# A nanobody against an Acidobacteriota peroxiredoxin

Target, peroxiredoxin from Acidobacteriota: MVFFGMQKLKRMAIALTIASSFGVLTSEVAHAQQNVHAVIVAKADRKPAPHFDLVAADGKTVQVSNYRGKVVLLNFWATKCGGCILEIPSFMELQQTYGKNGFTAVGISADIPYEGLKSPDEAWGLVRPFMASHKLNYPILMGDDKVVDAYGFPSYPATYLIDRSGKIAATYVGVVSKDDVEANIKILLAEH

Starting nanobody, with both chains numbered sequentially: EVQLVESGGGVVQPGGSLRLSCVASRITVRPNMMAWYRQTPGNQRDWLATILPGGRIKYADSVKGRFTVSRDNAKNTVYLQMNSLRPEDTALYYCRDDDNGYWGQGTLVTVSS

Predicted structure:
Amino acid sequence: MVFFGMQKLKRMAIALTIASSFGVLTSEVAHAQQNVHAVIVAKADRKPAPHFDLVAADGKTVQVSNYRGKVVLLNFWATKCGGCILEIPSFMELQQTYGKNGFTAVGISADIPYEGLKSPDEAWGLVRPFMASHKLNYPILMGDDKVVDAYGFPSYPATYLIDRSGKIAATYVGVVSKDDVEANIKILLAEH
Amino acid sequence: EVQLVESGGGVVQPGGSLRLSCVASRITVRPNMMAWYRQTPGNQRDWLATILPGGRIKYADSVKGRFTVSRDNAKNTVYLQMNSLRPEDTALYYCRDDDNGYWGQGTLVTVSS
């Protein structure tokens, strides 16, 4: 049962961004959330993704190095984070489209730091039912304060594109523009 | 309509302190991720701090140790305590509901001798 995003304000747009196919920011910018864009970092300037060693829903341990050779969309999210939930359908579509072609999405649950939970078992109690009811089609790993601090993002959701060599190529803080992240995924898939 | 109303801005000398308030209506501050930003003319808004639903707070390096965020759920209010203010802290300060993307109108802080 489920109430996310309770009452969205229907008309508050602040056009802090511009542009997309709708064109132009206007002065009537109401205070509304805008989907975020990111520019790919030049290959020579990319930095290694911080290491992690986290437990997946099936109990197996997964390291960031397990994904070398793949383009990874690494998403920090929480079950009670409304903006996080808004972008999940986009990531499921990307996983379905590109998941057999050298790409994977990976979700890191930050339910522990987000809610102030006391244990991974408590967090899995929220995350597993969410995964089942939304039929998530990509791996979910249990995060903690350590991995959240290592990546150092200011707010949720946060999403990183990691190239095939394990380096961060783009960072999104906020609800991702699917078209923007898809274009960047295609660029990264075409490298090497 | 959802409203976030900042107050407590004003003029203060370097080294002084101010406490900003952000009162929310039509949303509650506890279940939401709430944040403070500031903006100087001609620049994008800079993130300062975020308070998570569980009470954990993240700070930008530029304000860590000088600024403190707190939340009073009974008053539906988030606060920014600003200490050791510098001329570089002069800006329009905004409260934001980072979950839903709502901004306040801002409150002006001027730090000058």
């Amino acid at each position: 049962m489920v109430f996310f995003g309770m009452q969205k304000l229907k008309r508050m747009a602040i056009a802090l961004t511009i542009a997309s196919s709708f064109g132009v920011l206007t002065s009537e910018v109401a205070h509304a959330q805008q989907n975020v864009h990111a520019v790919i970092v030049a290959k020579a300037d990319r930095k290694p993704a911080p290491h992690f060693d986290l437990v997946a829903a099936d109990g197996k341990t997964v390291q960031v190095s397990n994904y070398r050779g793949k383009v990874v969309l690494l998403n920090f999210w929480a079950t009670k984070c409304g903006g996080c939930i808004l972008e999940i359908p986009s990531f499921m579509e990307l996983q379905q489209t590109y998941g057999k072609n050298g790409f994977t999405a990976v979700g890191i649950s930050a339910d522990i730091p987000y809610e102030g939970l006391k244990s991974p078992d408590e967090a899995w109690g929220l995350v597993r039912p969410f995964m089942a009811s939304h039929k998530l089609n990509y791996p979910i790993l249990m995060g903690d304060d350590k991995v959240v601090d290592a990546y150092g993002f200011p707010s949720y959701p946060a999403t990183y594109l990691i190239d095939r060599s394990g380096k961060i190529a783009a960072t999104y803080v906020g609800v991702v523009s699917k078209d923007d992240v898809e274009a960047n995924i295609k660029i990264l898939l075409a490298e090497h | 309509e959802v409203q976030l109303v900042e107050s407590g801005g004003g003029v203060v000398q370097p080294g002084g302190s101010l406490r900003l308030s952000c009162v929310a209506s039509r949303i509650t501050v506890r279940p939401n991720m709430m944040a403070w930003y500031r903006q100087t003319p001609g620049n994008q808004r800079d993130w300062l701090a975020t308070i998570l639903p569980g009470g954990r707070i993240k700070y930008a390096d530029s304000v860590k140790g000088r600024f403190t965020v707190s939340r009073d759920n009974a008053k539906n209010t988030v606060y920014l305590q600003m200490n050791s203010l510098r001329p570089e802290d002069t800006a329009l300060y905004y409260c934001r509901d980072d979950d839903n993307g709502y901004w306040g109108q801002g409150t002006l802080v001027t730090v000058s001798s």

Every structure and outcome here was computed, so the rankings reflect predictions and no binding was measured.

## CDR2 beside target Y114 and D145

The first candidate carried G54K, at a CDR2 glycine whose backbone hydrogen-bonded to that of target Y114. It ranked far worse than the starting design, and no reliable binding pose emerged. This close backbone approach may leave little room for a side chain.

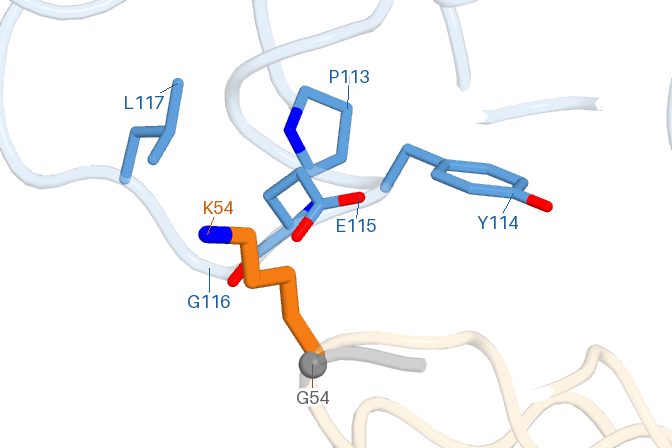
G54K laid onto the earlier pose near target P113, Y114 and E115, with the old side chain gray, the new one orange and target residues blue. These views use one predicted model apiece and draw its polar contacts as dashes; the text goes by what most predictions agree on, which may be fewer bonds.

Next, R56D was paired with R96Y. In CDR2, R56 had formed a salt bridge with target D145, while R96 in CDR3 only grazed target Q33. The pair was expected to be a much weaker binder, and it could not be placed with confidence. An acid facing D145 would plausibly be repelled, though R96Y may share the blame.

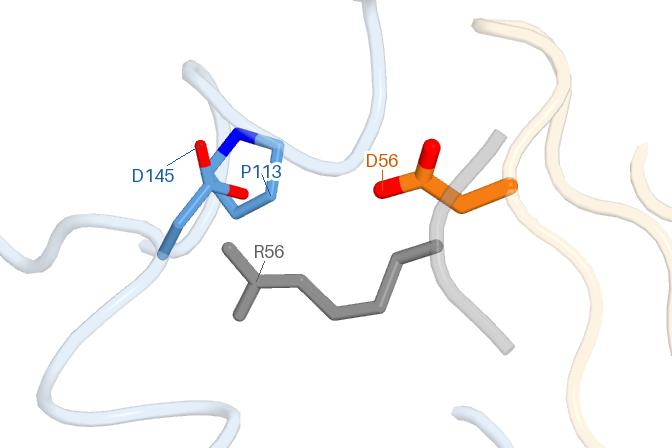
R56D with target P113 and D145.

## CDR3 and its surroundings

Y102L replaced a CDR3 tyrosine that rested against target H31. This candidate ranked better and became the running best. The leucine found no lasting partner, and the binder moved so that its R30 lay near the like-charged target K80. These contacts did not explain the gain.

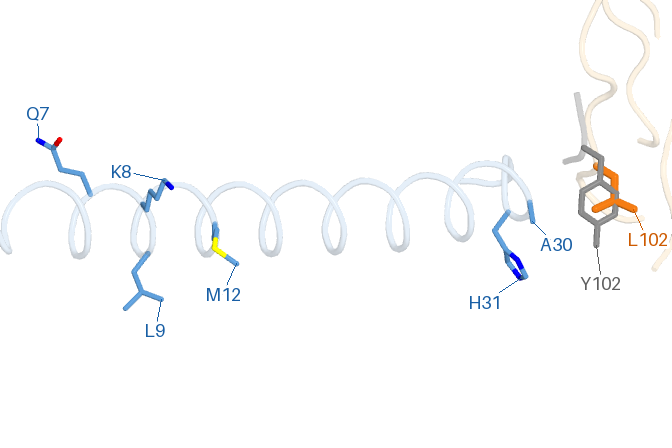
Y102L with target L9, M12, A30 and H31.

R96S then shortened the arginine that brushed target Q33. The ranking was essentially unchanged, and the mutation was not kept. Serine made no persistent contact, and binder K58 slipped off target P154. The arginine apparently contributed little.

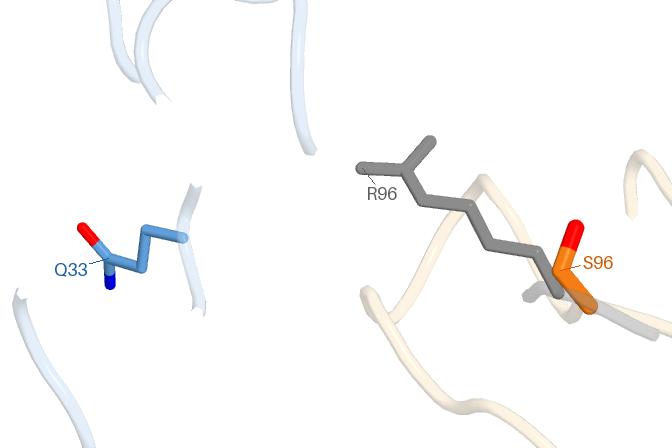
R96S with target Q33.

N100G removed a CDR3 side chain that had no stable contact with the target. The result was expected to be a stronger binder and took over as the running best. Glycine itself only skimmed target Q33 and G83, but the interface rearranged. Binder D98 gave up its hydrogen bond to target S155, settled against C81, and hydrogen-bonded to Y114 and, backbone to backbone, to G83. Binder R56 lost a salt bridge to target D149, and K58 left P154. Glycine's flexibility probably let the loop seat D98 in this new site.

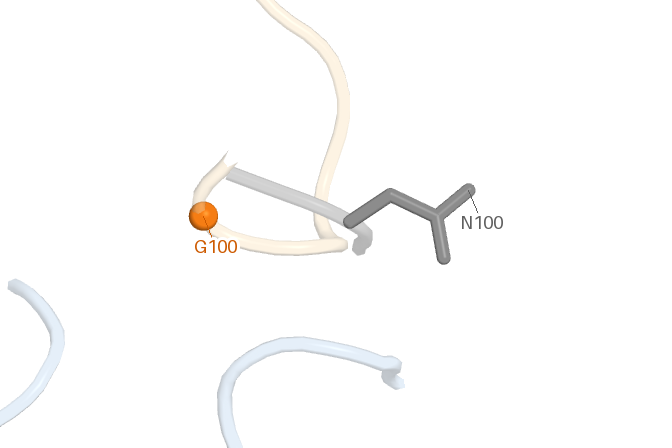
N100G, with the old binder laid onto the new pose and no target residue close enough to draw.

## The target's 152–156 loop and C81 region

T50L and K58H together altered two CDR2 residues that hydrogen-bonded to the target backbone, T50 at P154 and K58 at G152 and F153. The candidate ranked worse than the running best. Neither bond survived: leucine lay loosely by target P154 and S155, and histidine by V148 and D149. Binder D98 also returned from its new site to S155. Losing the backbone bonds probably hurt, but the two mutations could not be judged separately.

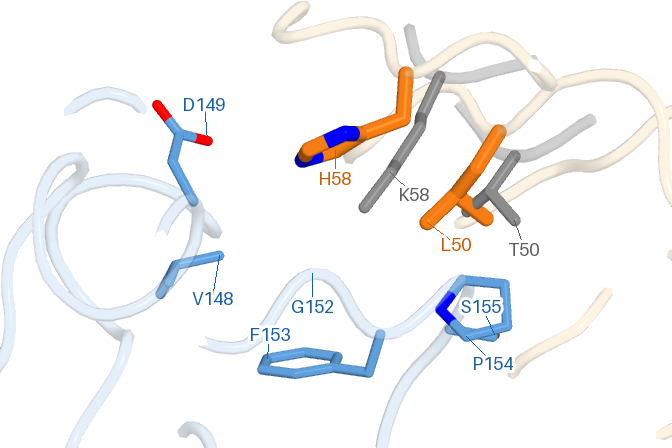
T50L and K58H with target D149, G152, F153, P154 and S155.

D98K reversed the charge of the CDR3 residue that engaged target C81, G83 and Y114. A much weaker binder was predicted. Lysine lost all those partners and made only glancing contact with target S155 and Y156. The site seemed to suit a short hydrogen-bond acceptor rather than a long cation.

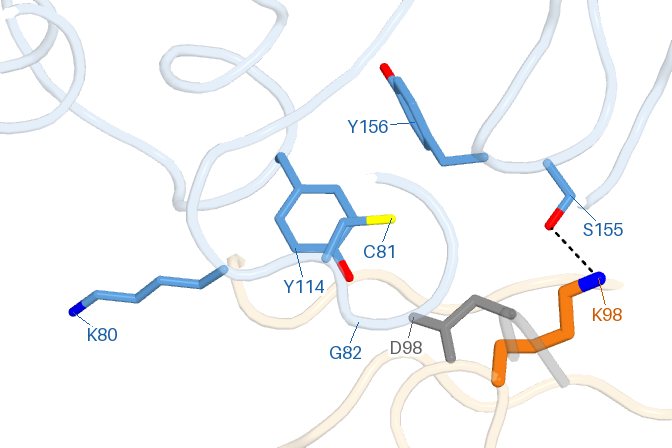
D98K with target K80, C81, Y114, S155 and Y156.

G100E put a side chain back on the glycine lying lightly against target Q33 and G83. It ranked worse. Glutamate found no steady partner, and binder D98 again traded C81, G83 and Y114 for target S155. This reversal supported the idea that glycine helped by permitting a particular loop shape.

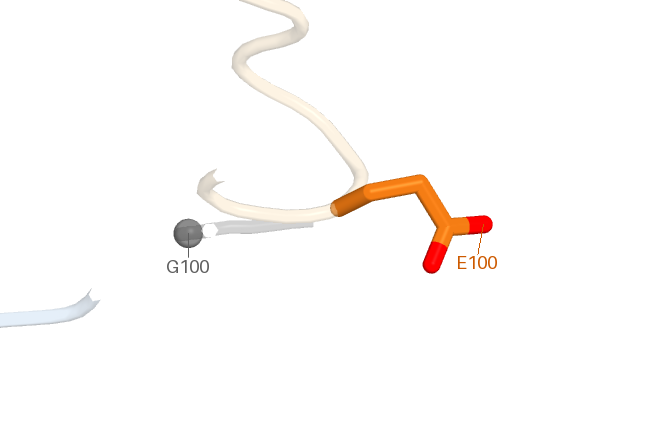
G100E, with the old binder laid onto the new pose and no target residue near enough to show.

T50S took a methyl group from the threonine bonded to the backbone of target P154. The candidate fell far below the running best. Although serine kept a hydroxyl, it lost the hydrogen bond and only brushed target P154 and S155, while binder D98 left its site. Threonine's branch may hold the hydroxyl in the orientation that the bond needs.

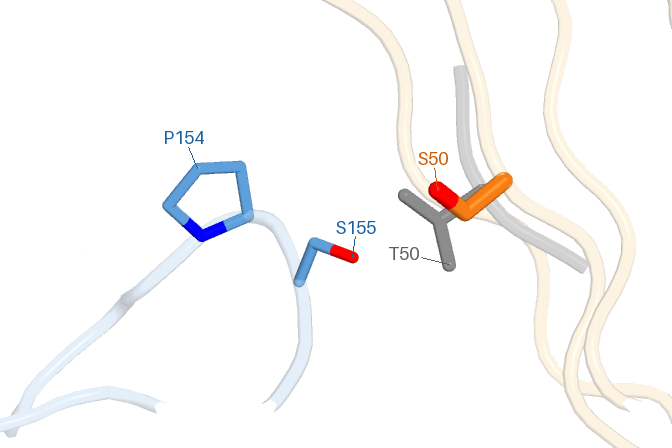
T50S with target P154 and S155.

## Around target Y114 and Y156, and the end of CDR3

M33Y changed the CDR1 methionine nestled against target Y114 and Y156. This was expected to be a far weaker binder. The new ring touched both tyrosines, and binder R56 regained target D149, so lost contacts did not account for the drop. A rigid, bulky ring may have fitted poorly here, nudging the binder out of position.

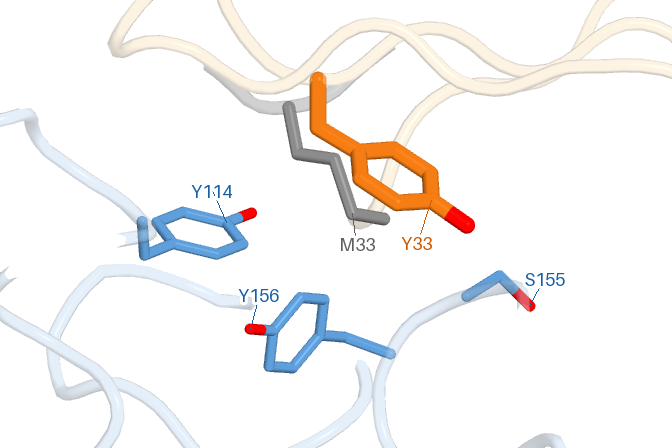
M33Y with target Y114, S155 and Y156.

G54T came with D98E, changing both the glycine bonded to the backbone of target Y114 and the aspartate at target C81, G83 and Y114. The combination ranked far worse and yielded no trustworthy pose. Crowding at position 54 would agree with G54K, and excess length at 98 with D98K, but neither cause was isolated.

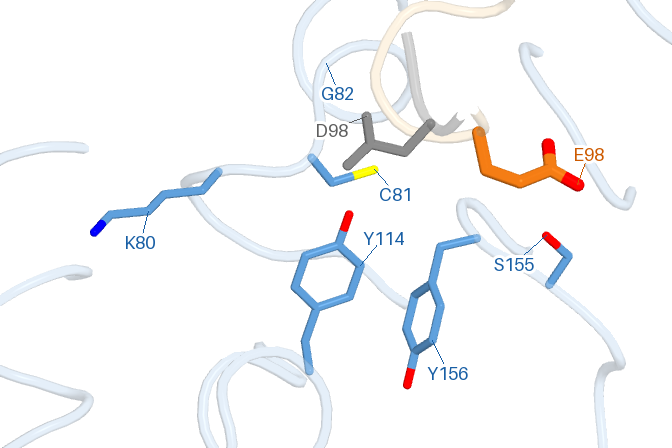
D98E laid onto the earlier pose near target C81, G82, Y114 and Y156.

The following candidate combined T50F and L102Q. T50 had hydrogen-bonded to the backbone of target P154, and L102 by this stage lay against target A32 and Q33. A weaker binder was expected. Phenylalanine leaned on P154 while the binder's framework W47 took up a bond to that backbone, and glutamine moved to target L9. The substitute bond may have softened the loss of threonine, though the share of each mutation was unclear.

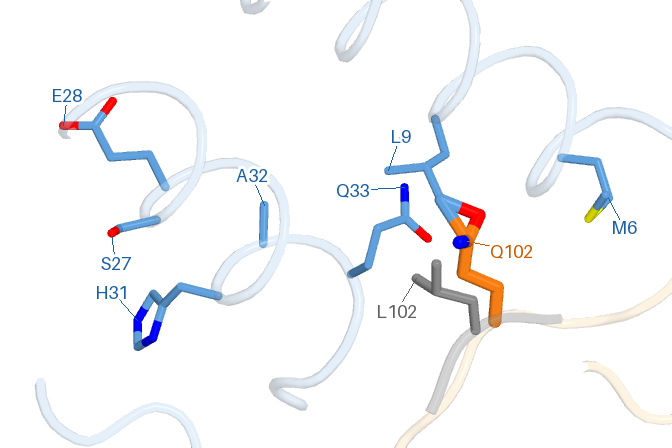
L102Q with target L9, H31, A32 and Q33.

M33A trimmed the methionine touching target Y114 and Y156, while L102Y restored tyrosine in place of the leucine at target A32 and Q33. Together they ranked far worse. Alanine reached only Y114, the tyrosine had no lasting contact, and binder D98 lost target C81 and Y114. A gap beside Y156 was a plausible cause, as was undoing the earlier gain at 102.

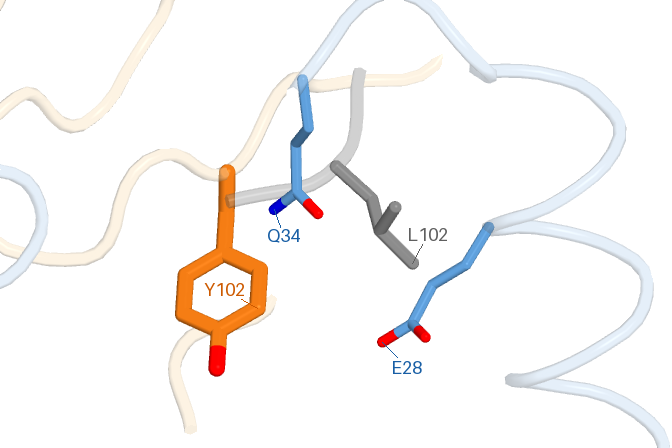
L102Y, with the old binder laid onto the new pose, near target E28 and Q34.

M33Q gave the position beside target Y114 and Y156 a polar side chain of similar length. It ranked better, making this the running best. Glutamine kept contact with both tyrosines, added target S155 and hydrogen-bonded to the backbone of Y156. It seemed to fill methionine's space while satisfying a backbone group as well.

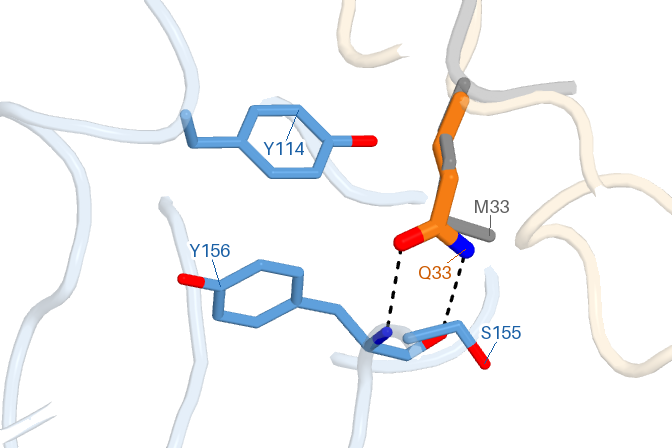
M33Q with target Y114, S155 and Y156.

Q33N shortened that binder glutamine, which touched target Y114, S155 and Y156, by one carbon. The prediction was for a much weaker binder. Asparagine retained only Y114, and a new bond from the backbone of binder W103 to target H31 did not compensate. The amide evidently needed glutamine's reach to meet the Y156 backbone.

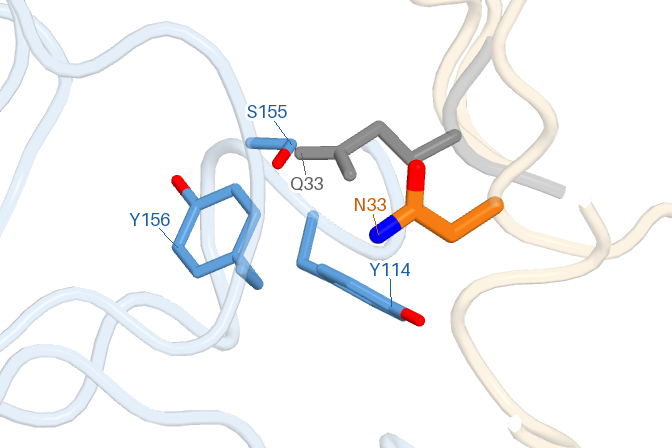
Q33N with target Y114, S155 and Y156.

## CDR3 at the target's G83 helix

D98N and D99W were made together. D98 engaged target C81, G83 and Y114, whereas D99 only skirted G82, G83 and L86. This candidate ranked better, and both mutations were kept. Asparagine preserved the aspartate's contacts and added a hydrogen bond to the G83 backbone. Tryptophan lay against target G82 and L86, with its backbone bonded to target Q33, and binder G100 formed a backbone bond with target Q34. The amide's ability to donate a hydrogen bond and the ring's broad nonpolar face could each have helped.

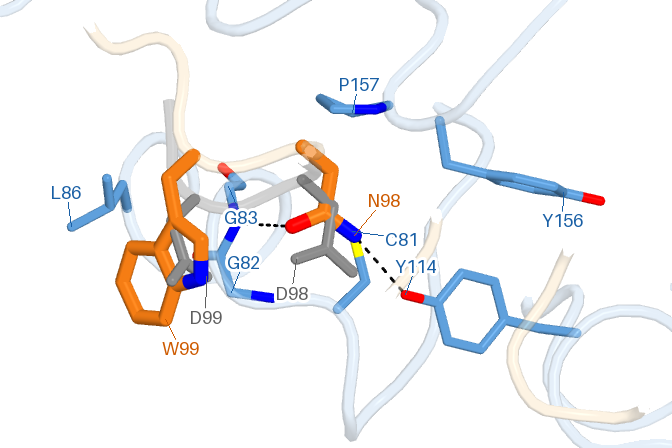
D98N and D99W with target C81, G82, G83, L86 and Y114.

## The resulting design

That last candidate was the best overall, carrying M33Q, D98N, D99W, N100G and Y102L. It ranked far better than the start, and its interface was predicted with confidence.

Final sequence: EVQLVESGGGVVQPGGSLRLSCVASRITVRPNQMAWYRQTPGNQRDWLATILPGGRIKYADSVKGRFTVSRDNAKNTVYLQMNSLRPEDTALYYCRDNWGGLWGQGTLVTVSS

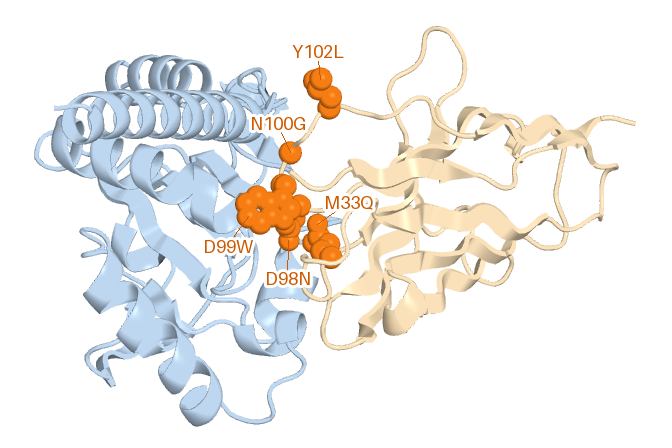
The final complex, with the target pale blue, the binder pale orange and side chains that differ from the start shown as orange spheres.

## What this target wants from a binder

The predictions favored a binder that surrounds target Y114 and Y156 and hydrogen-bonds to nearby backbone. At binder position 33, glutamine did best, with methionine behind it, and shorter or aromatic residues fared badly. In CDR2, the models favored threonine at 50 for the target's P154 backbone and glycine at 54 for the Y114 backbone. Arginine at 56 for target D145 and lysine at 58 for the F153 backbone also look worth keeping, though each was changed only in a pair. Binder W47, L52 and P53 supplied nonpolar contact but were never varied.

In CDR3, the predictions favored a short polar residue at 98 for target C81, G83 and Y114, best as asparagine alongside a tryptophan at 99 covering target G82 and L86. They also preferred glycine at 100 and leucine over tyrosine at 102, while position 96 tolerated serine. They argued against side chains at 54 or 100, long charged residues at 98, an acid facing target D145, and even small trims to the binder's T50 or Q33.